# Sequence changes in a nanobody designed against a Vibrionales HPt domain-containing protein

The target is an HPt domain-containing protein from Vibrionales: MLDIDALNAYLDNDREIIFAVLSVYQEDHGNALEEIQELVQQQDWGKLHFIVHTLKGILASFGEETATAALERVEQNTSNKLAPQTDDLSVIYSEVKIINQQIDDVLSTY

The starting nanobody, numbered sequentially rather than by an antibody scheme: QGQLVESGGGLVQPGGSLRLSCADAGDSFNSLEVAWYRQAPGKERELVARIFLGRFINYADFVKGRFTISRDNAKSTLYLQMNSLKPEDTAMYYCARLADKKRGTPYWGQGTRVTVSA

Modelled complex:
Amino acid sequence: MLDIDALNAYLDNDREIIFAVLSVYQEDHGNALEEIQELVQQQDWGKLHFIVHTLKGILASFGEETATAALERVEQNTSNKLAPQTDDLSVIYSEVKIINQQIDDVLSTY
Amino acid sequence: QGQLVESGGGLVQPGGSLRLSCADAGDSFNSLEVAWYRQAPGKERELVARIFLGRFINYADFVKGRFTISRDNAKSTLYLQMNSLKPEDTAMYYCARLADKKRGTPYWGQGTRVTVSA
């Protein structure tokens, strides 16, 4: 789950910048959950590694910790050409869904 | 600090140009924000330019089209092209990357000095 208040404070409560940042995330990463699920089904650990590495870096920058930790573990597995753990995937799926809803909710107020 | 290295500063005459580089040896700039800041002697550090999520670019008002921020993800390098330099641009220039929000402090390089004087 994102700390929306902390993110707003980091961006100086600048509504235009906040809207732009969240809109870019939604456009570029809003489908990350579906992409991860598809790559897991295909067992494409190489592409999965790239996507989880990217998403981990972004969510860590937002100050998110729960999905970020699970993404790091999946990143480590896939860097060794190993399958991700089911428990880590479950955390990613539930937390990224919550994060996407949080962002949608913020954007709906514009 | 050991992962961000600024370079390209120097002494230049008014109206001249410099290109600053910032290498991030450990990453490809996948952070929320990457930026250039500057600090003149006796003044507070101030934003020059930043990129959010690799796409949204924001410049300080004093830039007025003279500077261009860019990045090369393949080289993990952030650039600042500075044209039409003025004596007021004399400062230490810092690259910054937001790697961890926990206490809000960007990860800083050591800086590169830009001196604009006749």

The effect of each change is inferred from a prediction of the complex, so structures and outcomes alike are computed, not measured.

1. N30T/R55A sharply decreases predicted affinity relative to the starting design, which remains the parent. In the parent, Arg55 of CDR2 rests against target Val24 and forms salt bridges with Glu27 and Asp28, while Asn30 of CDR1 only grazes the target helix around Thr54. The mutant cannot be placed reliably on the target. Losing the salt bridges is the likelier cause, although the two changes are not separated.

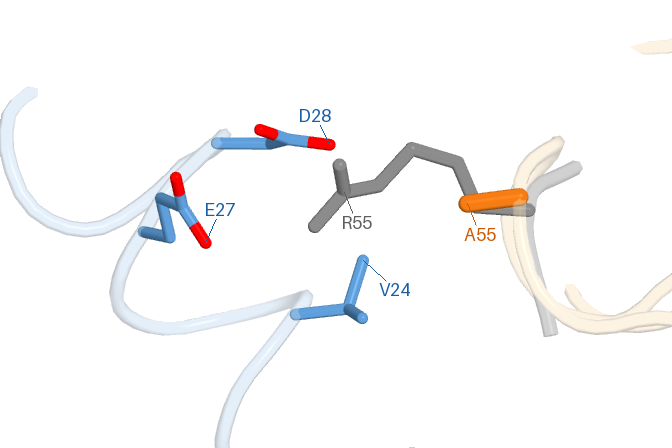
R55A near target Val24, Glu27 and Asp28, with the old side chain in gray, the new one in orange and target residues in blue. Only one of the repeated predictions is pictured each time, with dashes for its possible hydrogen bonds; the text follows the consensus of the predictions, so the two can differ.

2. S31T/L53M leaves predicted affinity about the same and is not kept. Binder Thr31, like the serine, makes only light contact around target Gly57 and Ser61. Binder Met53 covers the same target patch as leucine (Val21, Val24, Tyr25 and Ile58) and also reaches Phe62. This largely nonpolar surface seems to accept either side chain.

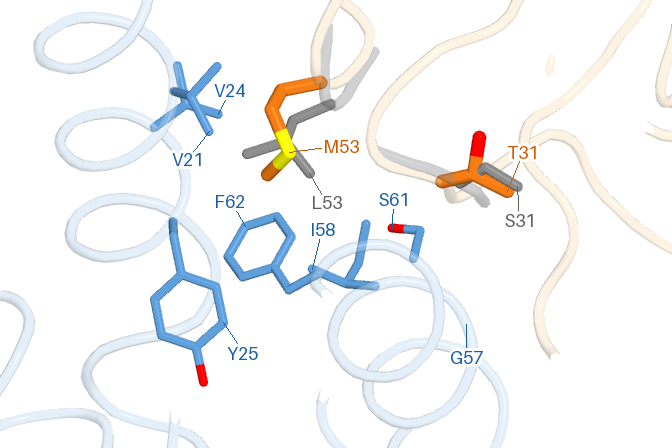
S31T/L53M among target Val21, Val24, Tyr25, Ile58, Ser61 and Phe62.

3. S31N/R55A is expected to be a far weaker binder than the parent. Binder Ser31 has only glancing contacts to lose, whereas alanine at 55 removes the charge that pairs with target Glu27 and Asp28. Again no dependable binding mode emerges. Two large losses sharing R55A point to the arginine, though neither tests it alone.

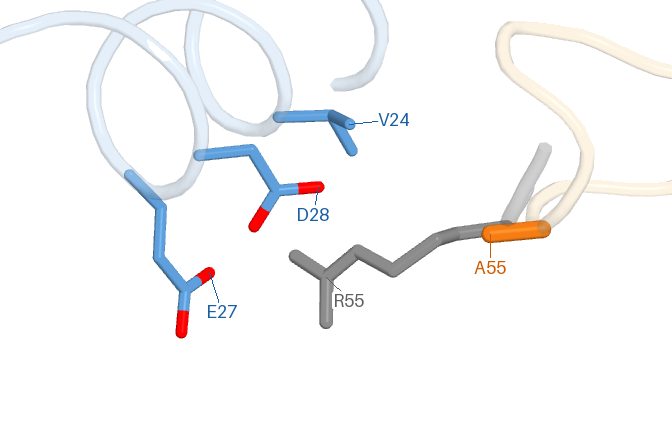
R55A beside target Val24, Glu27 and Asp28.

4. L98D is computed to be neutral, and the parent stays. Leu98 in CDR3 lies against target Tyr10 and Ser61, with a backbone hydrogen bond to the latter. Aspartate still hydrogen-bonds to Ser61 but gives up the packing, and binder Lys101 loses contact with target Gly63. The leucine's nonpolar surface therefore appears dispensable in this parent.

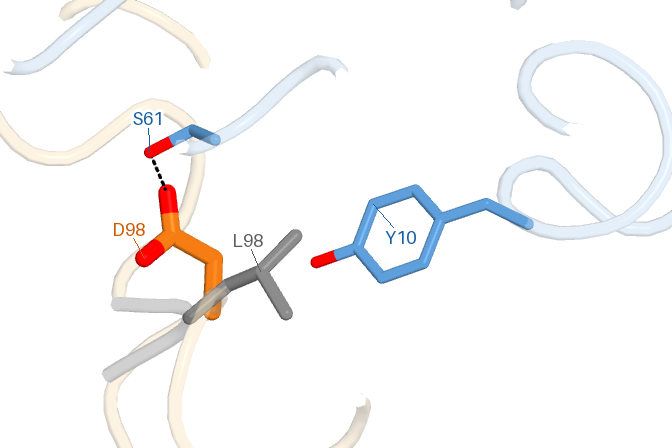
L98D with target Tyr10 and Ser61.

5. L32F performs on a par with the parent in silico and is not carried forward. Leu32 in CDR1 sits against target Tyr10, Ser61 and Phe62, and its backbone hydrogen-bonds to Ser61. Phenylalanine preserves all of this and extends to target Val21. The site apparently has room for a ring without rewarding it.

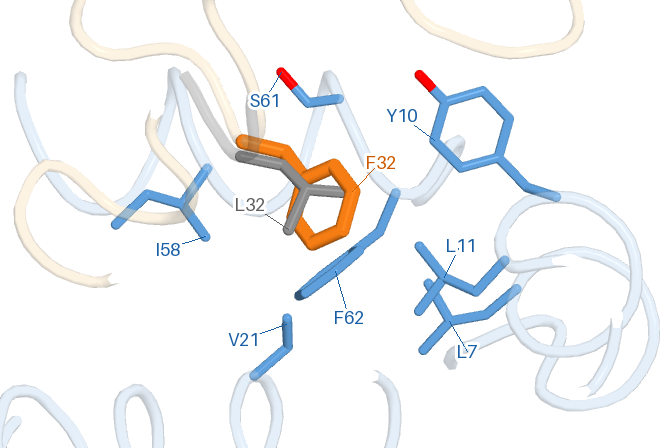
L32F surrounded by target residues including Tyr10, Val21, Ser61 and Phe62.

6. E33F is computed to be unfavorable. The parent's Glu33, in CDR1, makes a hydrogen bond to target Tyr10, which a phenyl ring cannot reproduce. The modelled complex is too uncertain to show new contacts, but the result suggests that a polar partner suits this tyrosine better than another aromatic group does.

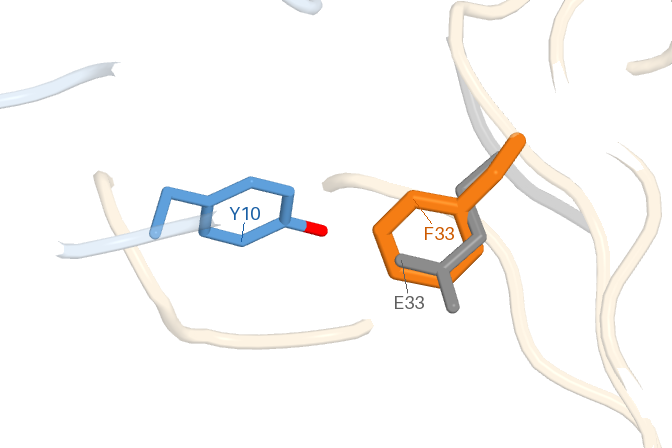
E33F next to target Tyr10.

7. R50K underperforms the parent in silico. Arg50 in CDR2 merely brushes target Ile17, and lysine keeps its positive charge, yet the mutant has no well-defined position on the target. The contacts do not explain this loss.

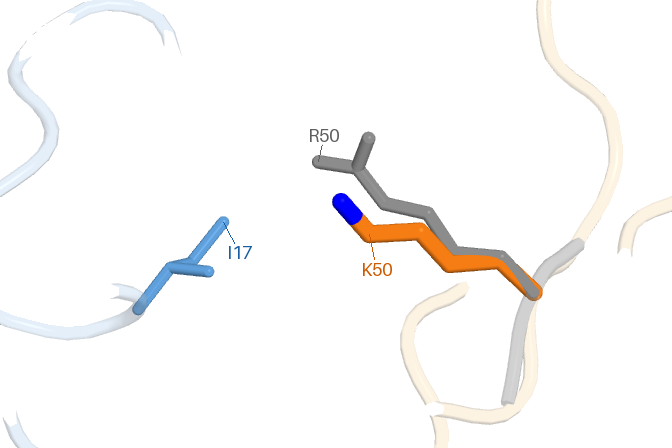
R50K near target Ile17, with the mutant laid onto the parent's pose.

8. With E33K, predicted affinity decreases steeply. Lysine reverses the charge of the binder residue that hydrogen-bonds to target Tyr10, and no reliable complex is predicted. Neither lysine nor phenylalanine can stand in for a carboxylate as a hydrogen-bond acceptor, which may be why both fall short.

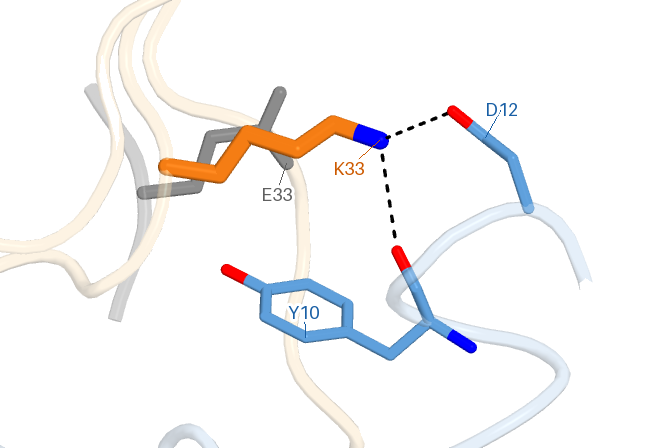
E33K with target Tyr10 and Asp12.

9. With F56I, predicted affinity increases greatly, and this mutant becomes the parent. Phe56 in CDR2 lies on target Ile17 and Ala20, whereas isoleucine settles farther along that helix, on Ala20, Val21 and Val24. Elsewhere, binder Asn30 closes in on target Thr54. A compact, branched side chain plausibly fits among these small aliphatic residues better than a broad, flat ring.

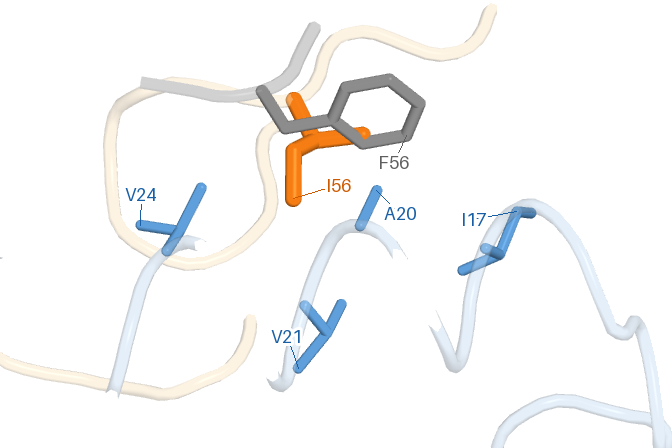
F56I against target Ile17, Ala20, Val21 and Val24.

10. S31H is computed to be strongly unfavorable. Binder Ser31 skims target Gly57, Ile58 and Ser61, and histidine makes no firmer contact. Meanwhile binder Asn30, Leu32 and Leu53 lose their packing against target Thr54, Val21 and Phe62, respectively. The bulkier ring may push CDR1 out of place. A new salt bridge between binder Arg50 and target Asp12 does not compensate.

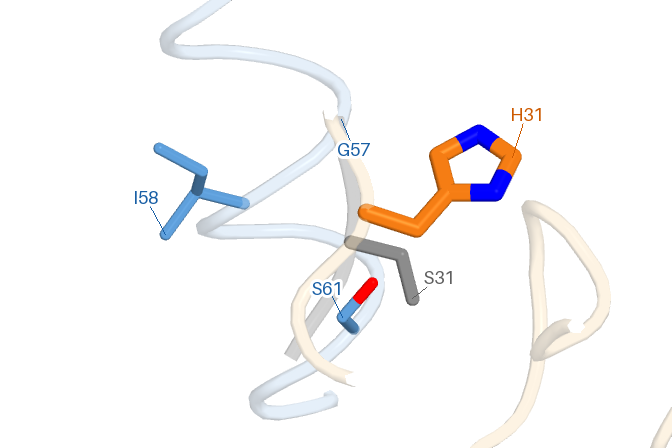
S31H facing target Gly57, Ile58 and Ser61.

11. L32S is expected to give a much weaker binder. In the current parent, Leu32 nestles among target Tyr10, Val21 and Phe62 and makes a backbone hydrogen bond to Ser61. Serine manages only faint contact with target Gly57 and Ser61, and binder Asn30 and Leu53 lose packing too. It is probably too small and polar to fill this hydrophobic site.

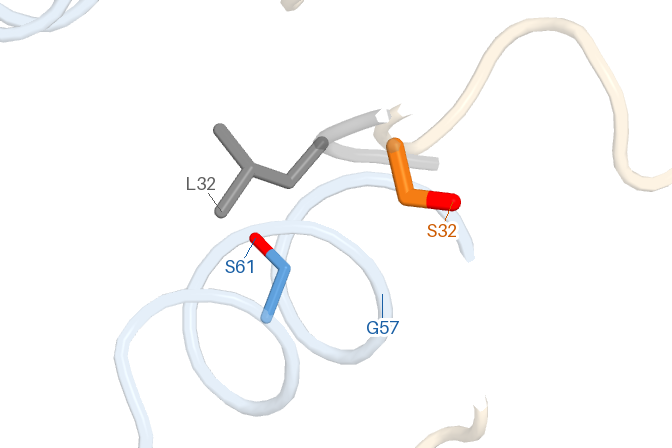
L32S near target Gly57 and Ser61, with the parent laid onto the mutant's pose.

12. E33D decreases predicted affinity. Aspartate retains the hydrogen bond to target Tyr10, but the nanobody shifts. Its Leu32 comes away from target Tyr10 and Val21, while new contacts appear, including the bridge from binder Arg50 to target Asp12. Being one methylene shorter, aspartate may keep the bond only at the expense of neighboring packing.

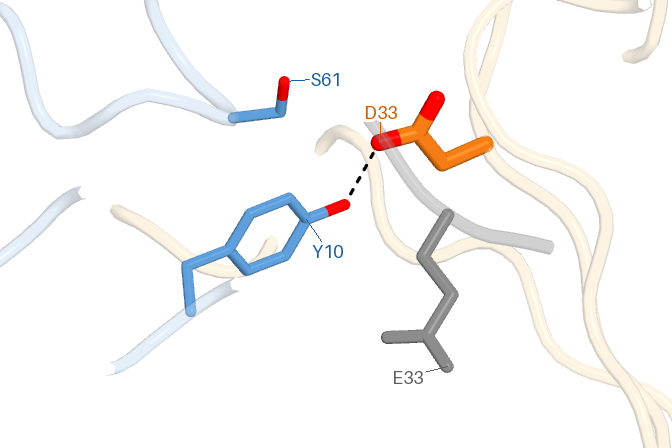
E33D with target Tyr10 and Ser61.

13. F52L/P106F outperforms the parent in silico, and both changes are carried forward. In CDR2, Phe52 contacts target Leu11, Ile17 and Val21, of which leucine keeps only Val21. In CDR3, Phe106 lightly meets target Tyr10, where proline has no lasting contact. Binder Lys101 gains packing against target Leu7 and Tyr10 and a hydrogen bond to the Phe62 backbone. Better seating of CDR3 may explain the gain, but neither change can be credited alone.

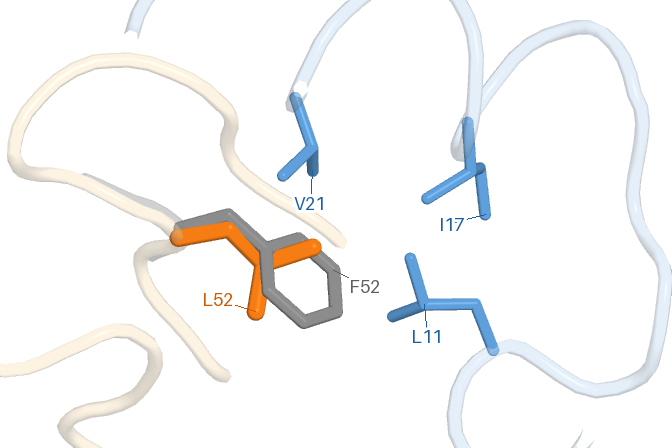
F52L beside target Leu11, Ile17 and Val21.

14. L32I is expected to be a weaker binder than the new parent. Isoleucine keeps the contacts with target Ser61 and Phe62 but not with Tyr10. Binder Leu53 also leaves target Phe62, and binder Lys102 loses its salt bridge to target Glu65. Since leucine and phenylalanine both reach Tyr10, branching close to the backbone seems to suit this site less well.

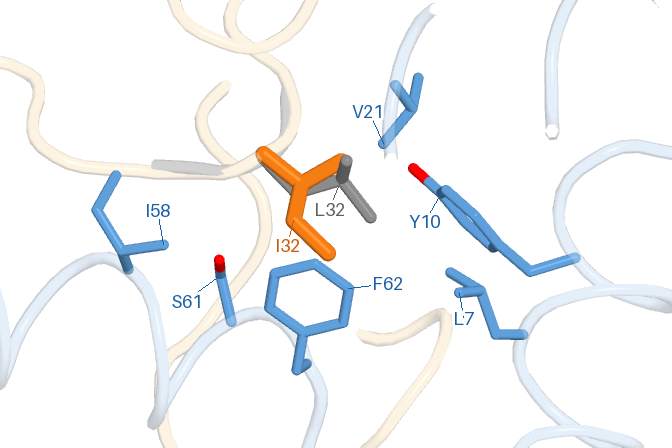
L32I among target Leu7, Tyr10, Val21, Ile58, Ser61 and Phe62.

15. R55F/F106L underperforms by a wide margin in silico. Binder Phe55 cannot form arginine's salt bridges to target Glu27 and Asp28, and it hardly engages the helix. Binder Leu106 stays in light contact with target Tyr10, but binder Lys101 loses the contacts gained in mutant 13. Every mutant lacking Arg55 fares poorly, which implicates the missing charge, though F106L may contribute.

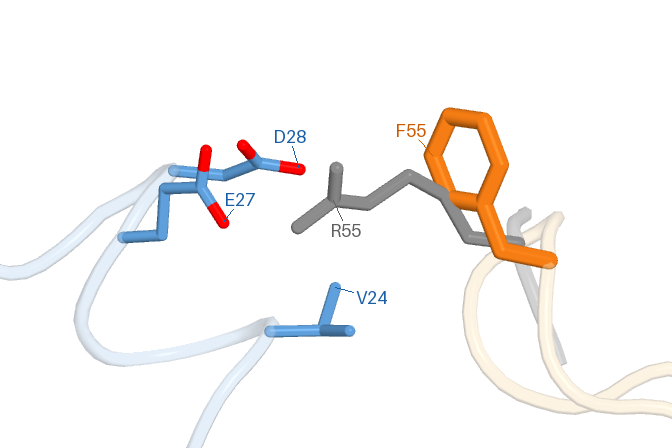
R55F opposite target Val24, Glu27 and Asp28.

16. For N30S/L98F, predicted affinity decreases markedly. Binder Ser30 gives up asparagine's packing against target Thr54 and only grazes His53. Phenylalanine at binder position 98 trades target Tyr10 for Ala60 while staying on Ser61, and binder Lys101 loses its hold on target Leu7 and Tyr10. As the smaller aspartate is tolerated at 98 in an earlier parent, bulk may be disturbing CDR3, but N30S could also be responsible.

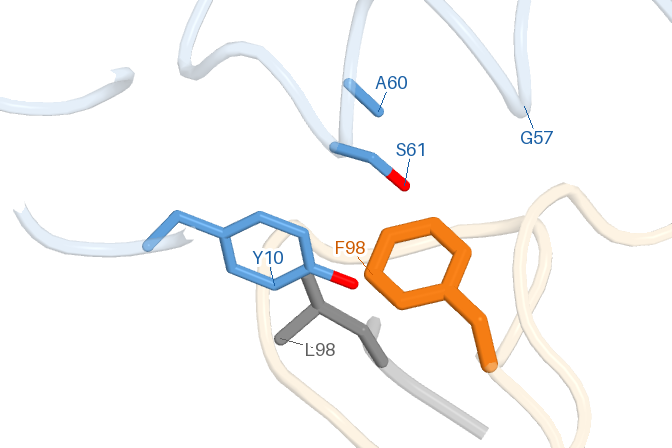
L98F with target Tyr10, Gly57, Ala60 and Ser61.

17. S28H/L32Y is computed to be highly unfavorable. Binder position 28 makes no consistent target contact as either residue. Binder Tyr32 abandons target Tyr10, Ser61 and Phe62 for Gly57, and the nanobody moves, losing packing in CDR1 and CDR3. Given that phenylalanine fits in the starting design, the cost of burying tyrosine's hydroxyl is a plausible cause, although an effect of S28H cannot be excluded.

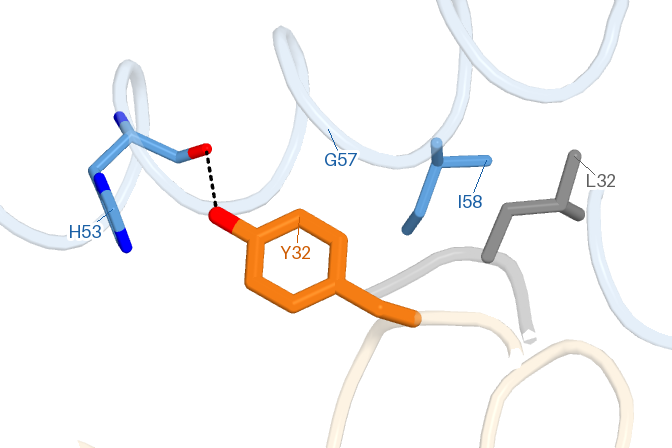
L32Y near target His53, Gly57 and Ile58, with the parent laid onto the mutant's pose.

18. A99V/K101V is expected to be a stronger binder, and both changes are kept. Binder Val99, like alanine, only skirts target Ala60 and Ser61. Binder Val101 loses lysine's hydrogen bond to target Phe62 but keeps the packing against Ala6, Leu7, Tyr10 and Phe62 and the backbone bond with Ser61. Binder Asp100 now meets target Ser61 and Gly63, while binder Lys102 exchanges its bridge to target Glu65 for contact with Asp3. Position 101 seems to need nonpolar surface more than charge, though either change may drive the gain.

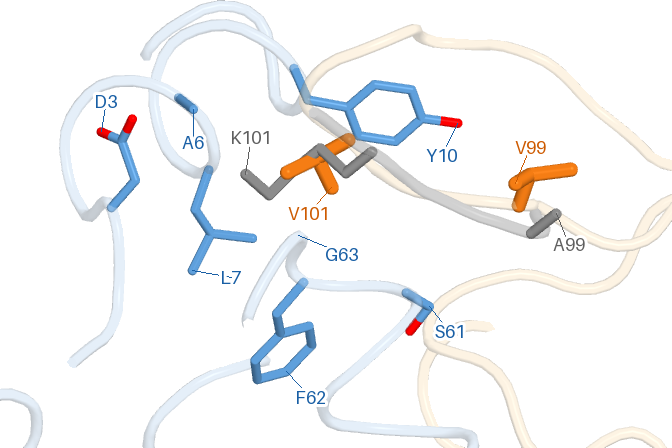
A99V/K101V with target Asp3, Ala6, Leu7, Tyr10, Ser61, Phe62 and Gly63.

The best design overall carries F52L/F56I/A99V/K101V/P106F and is predicted to bind far more strongly than the start, with a confidently modelled interface: QGQLVESGGGLVQPGGSLRLSCADAGDSFNSLEVAWYRQAPGKERELVARILLGRIINYADFVKGRFTISRDNAKSTLYLQMNSLKPEDTAMYYCARLVDVKRGTFYWGQGTRVTVSA

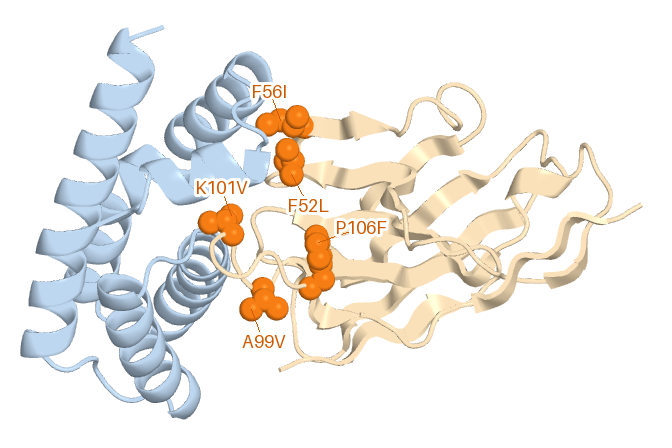
The whole final complex, with the target in pale blue, the binder in pale orange and side chains that differ from the start as orange spheres.

The predictions favor a binder that covers this target's hydrophobic helical surface with medium-sized aliphatic side chains. In CDR2, Leu52, Leu53 and Ile56 gather around target Val21, with Leu53 extending to Tyr25, Ile58 and Phe62. Isoleucine in place of phenylalanine at 56 is the one gain traced to a single change. In CDR1, position 32 needs a hydrophobic residue that reaches both target Tyr10 and Phe62, as leucine and phenylalanine do. In CDR3, Val101 covers target Ala6, Leu7, Tyr10 and Phe62, and Val99 and Phe106 each belong to a favorable pair of changes despite making little contact.

The predictions also favor keeping the polar links around this core. Binder Glu33 supplies an acceptor of suitable length for target Tyr10, binder Arg55 pairs with target Glu27 and Asp28, and the backbones of binder residues 32 and 101 hydrogen-bond to target Ser61.

On the binder, the computed results argue against histidine at 31, serine or isoleucine at 32, lysine at 50 and every replacement tried for Glu33. Paired changes also caution against removing Arg55 or introducing Tyr32 or Phe98. An added contact is not enough to justify a change: the salt bridge from binder Arg50 to target Asp12 appears only in mutants that lose packing elsewhere and have lower predicted affinity.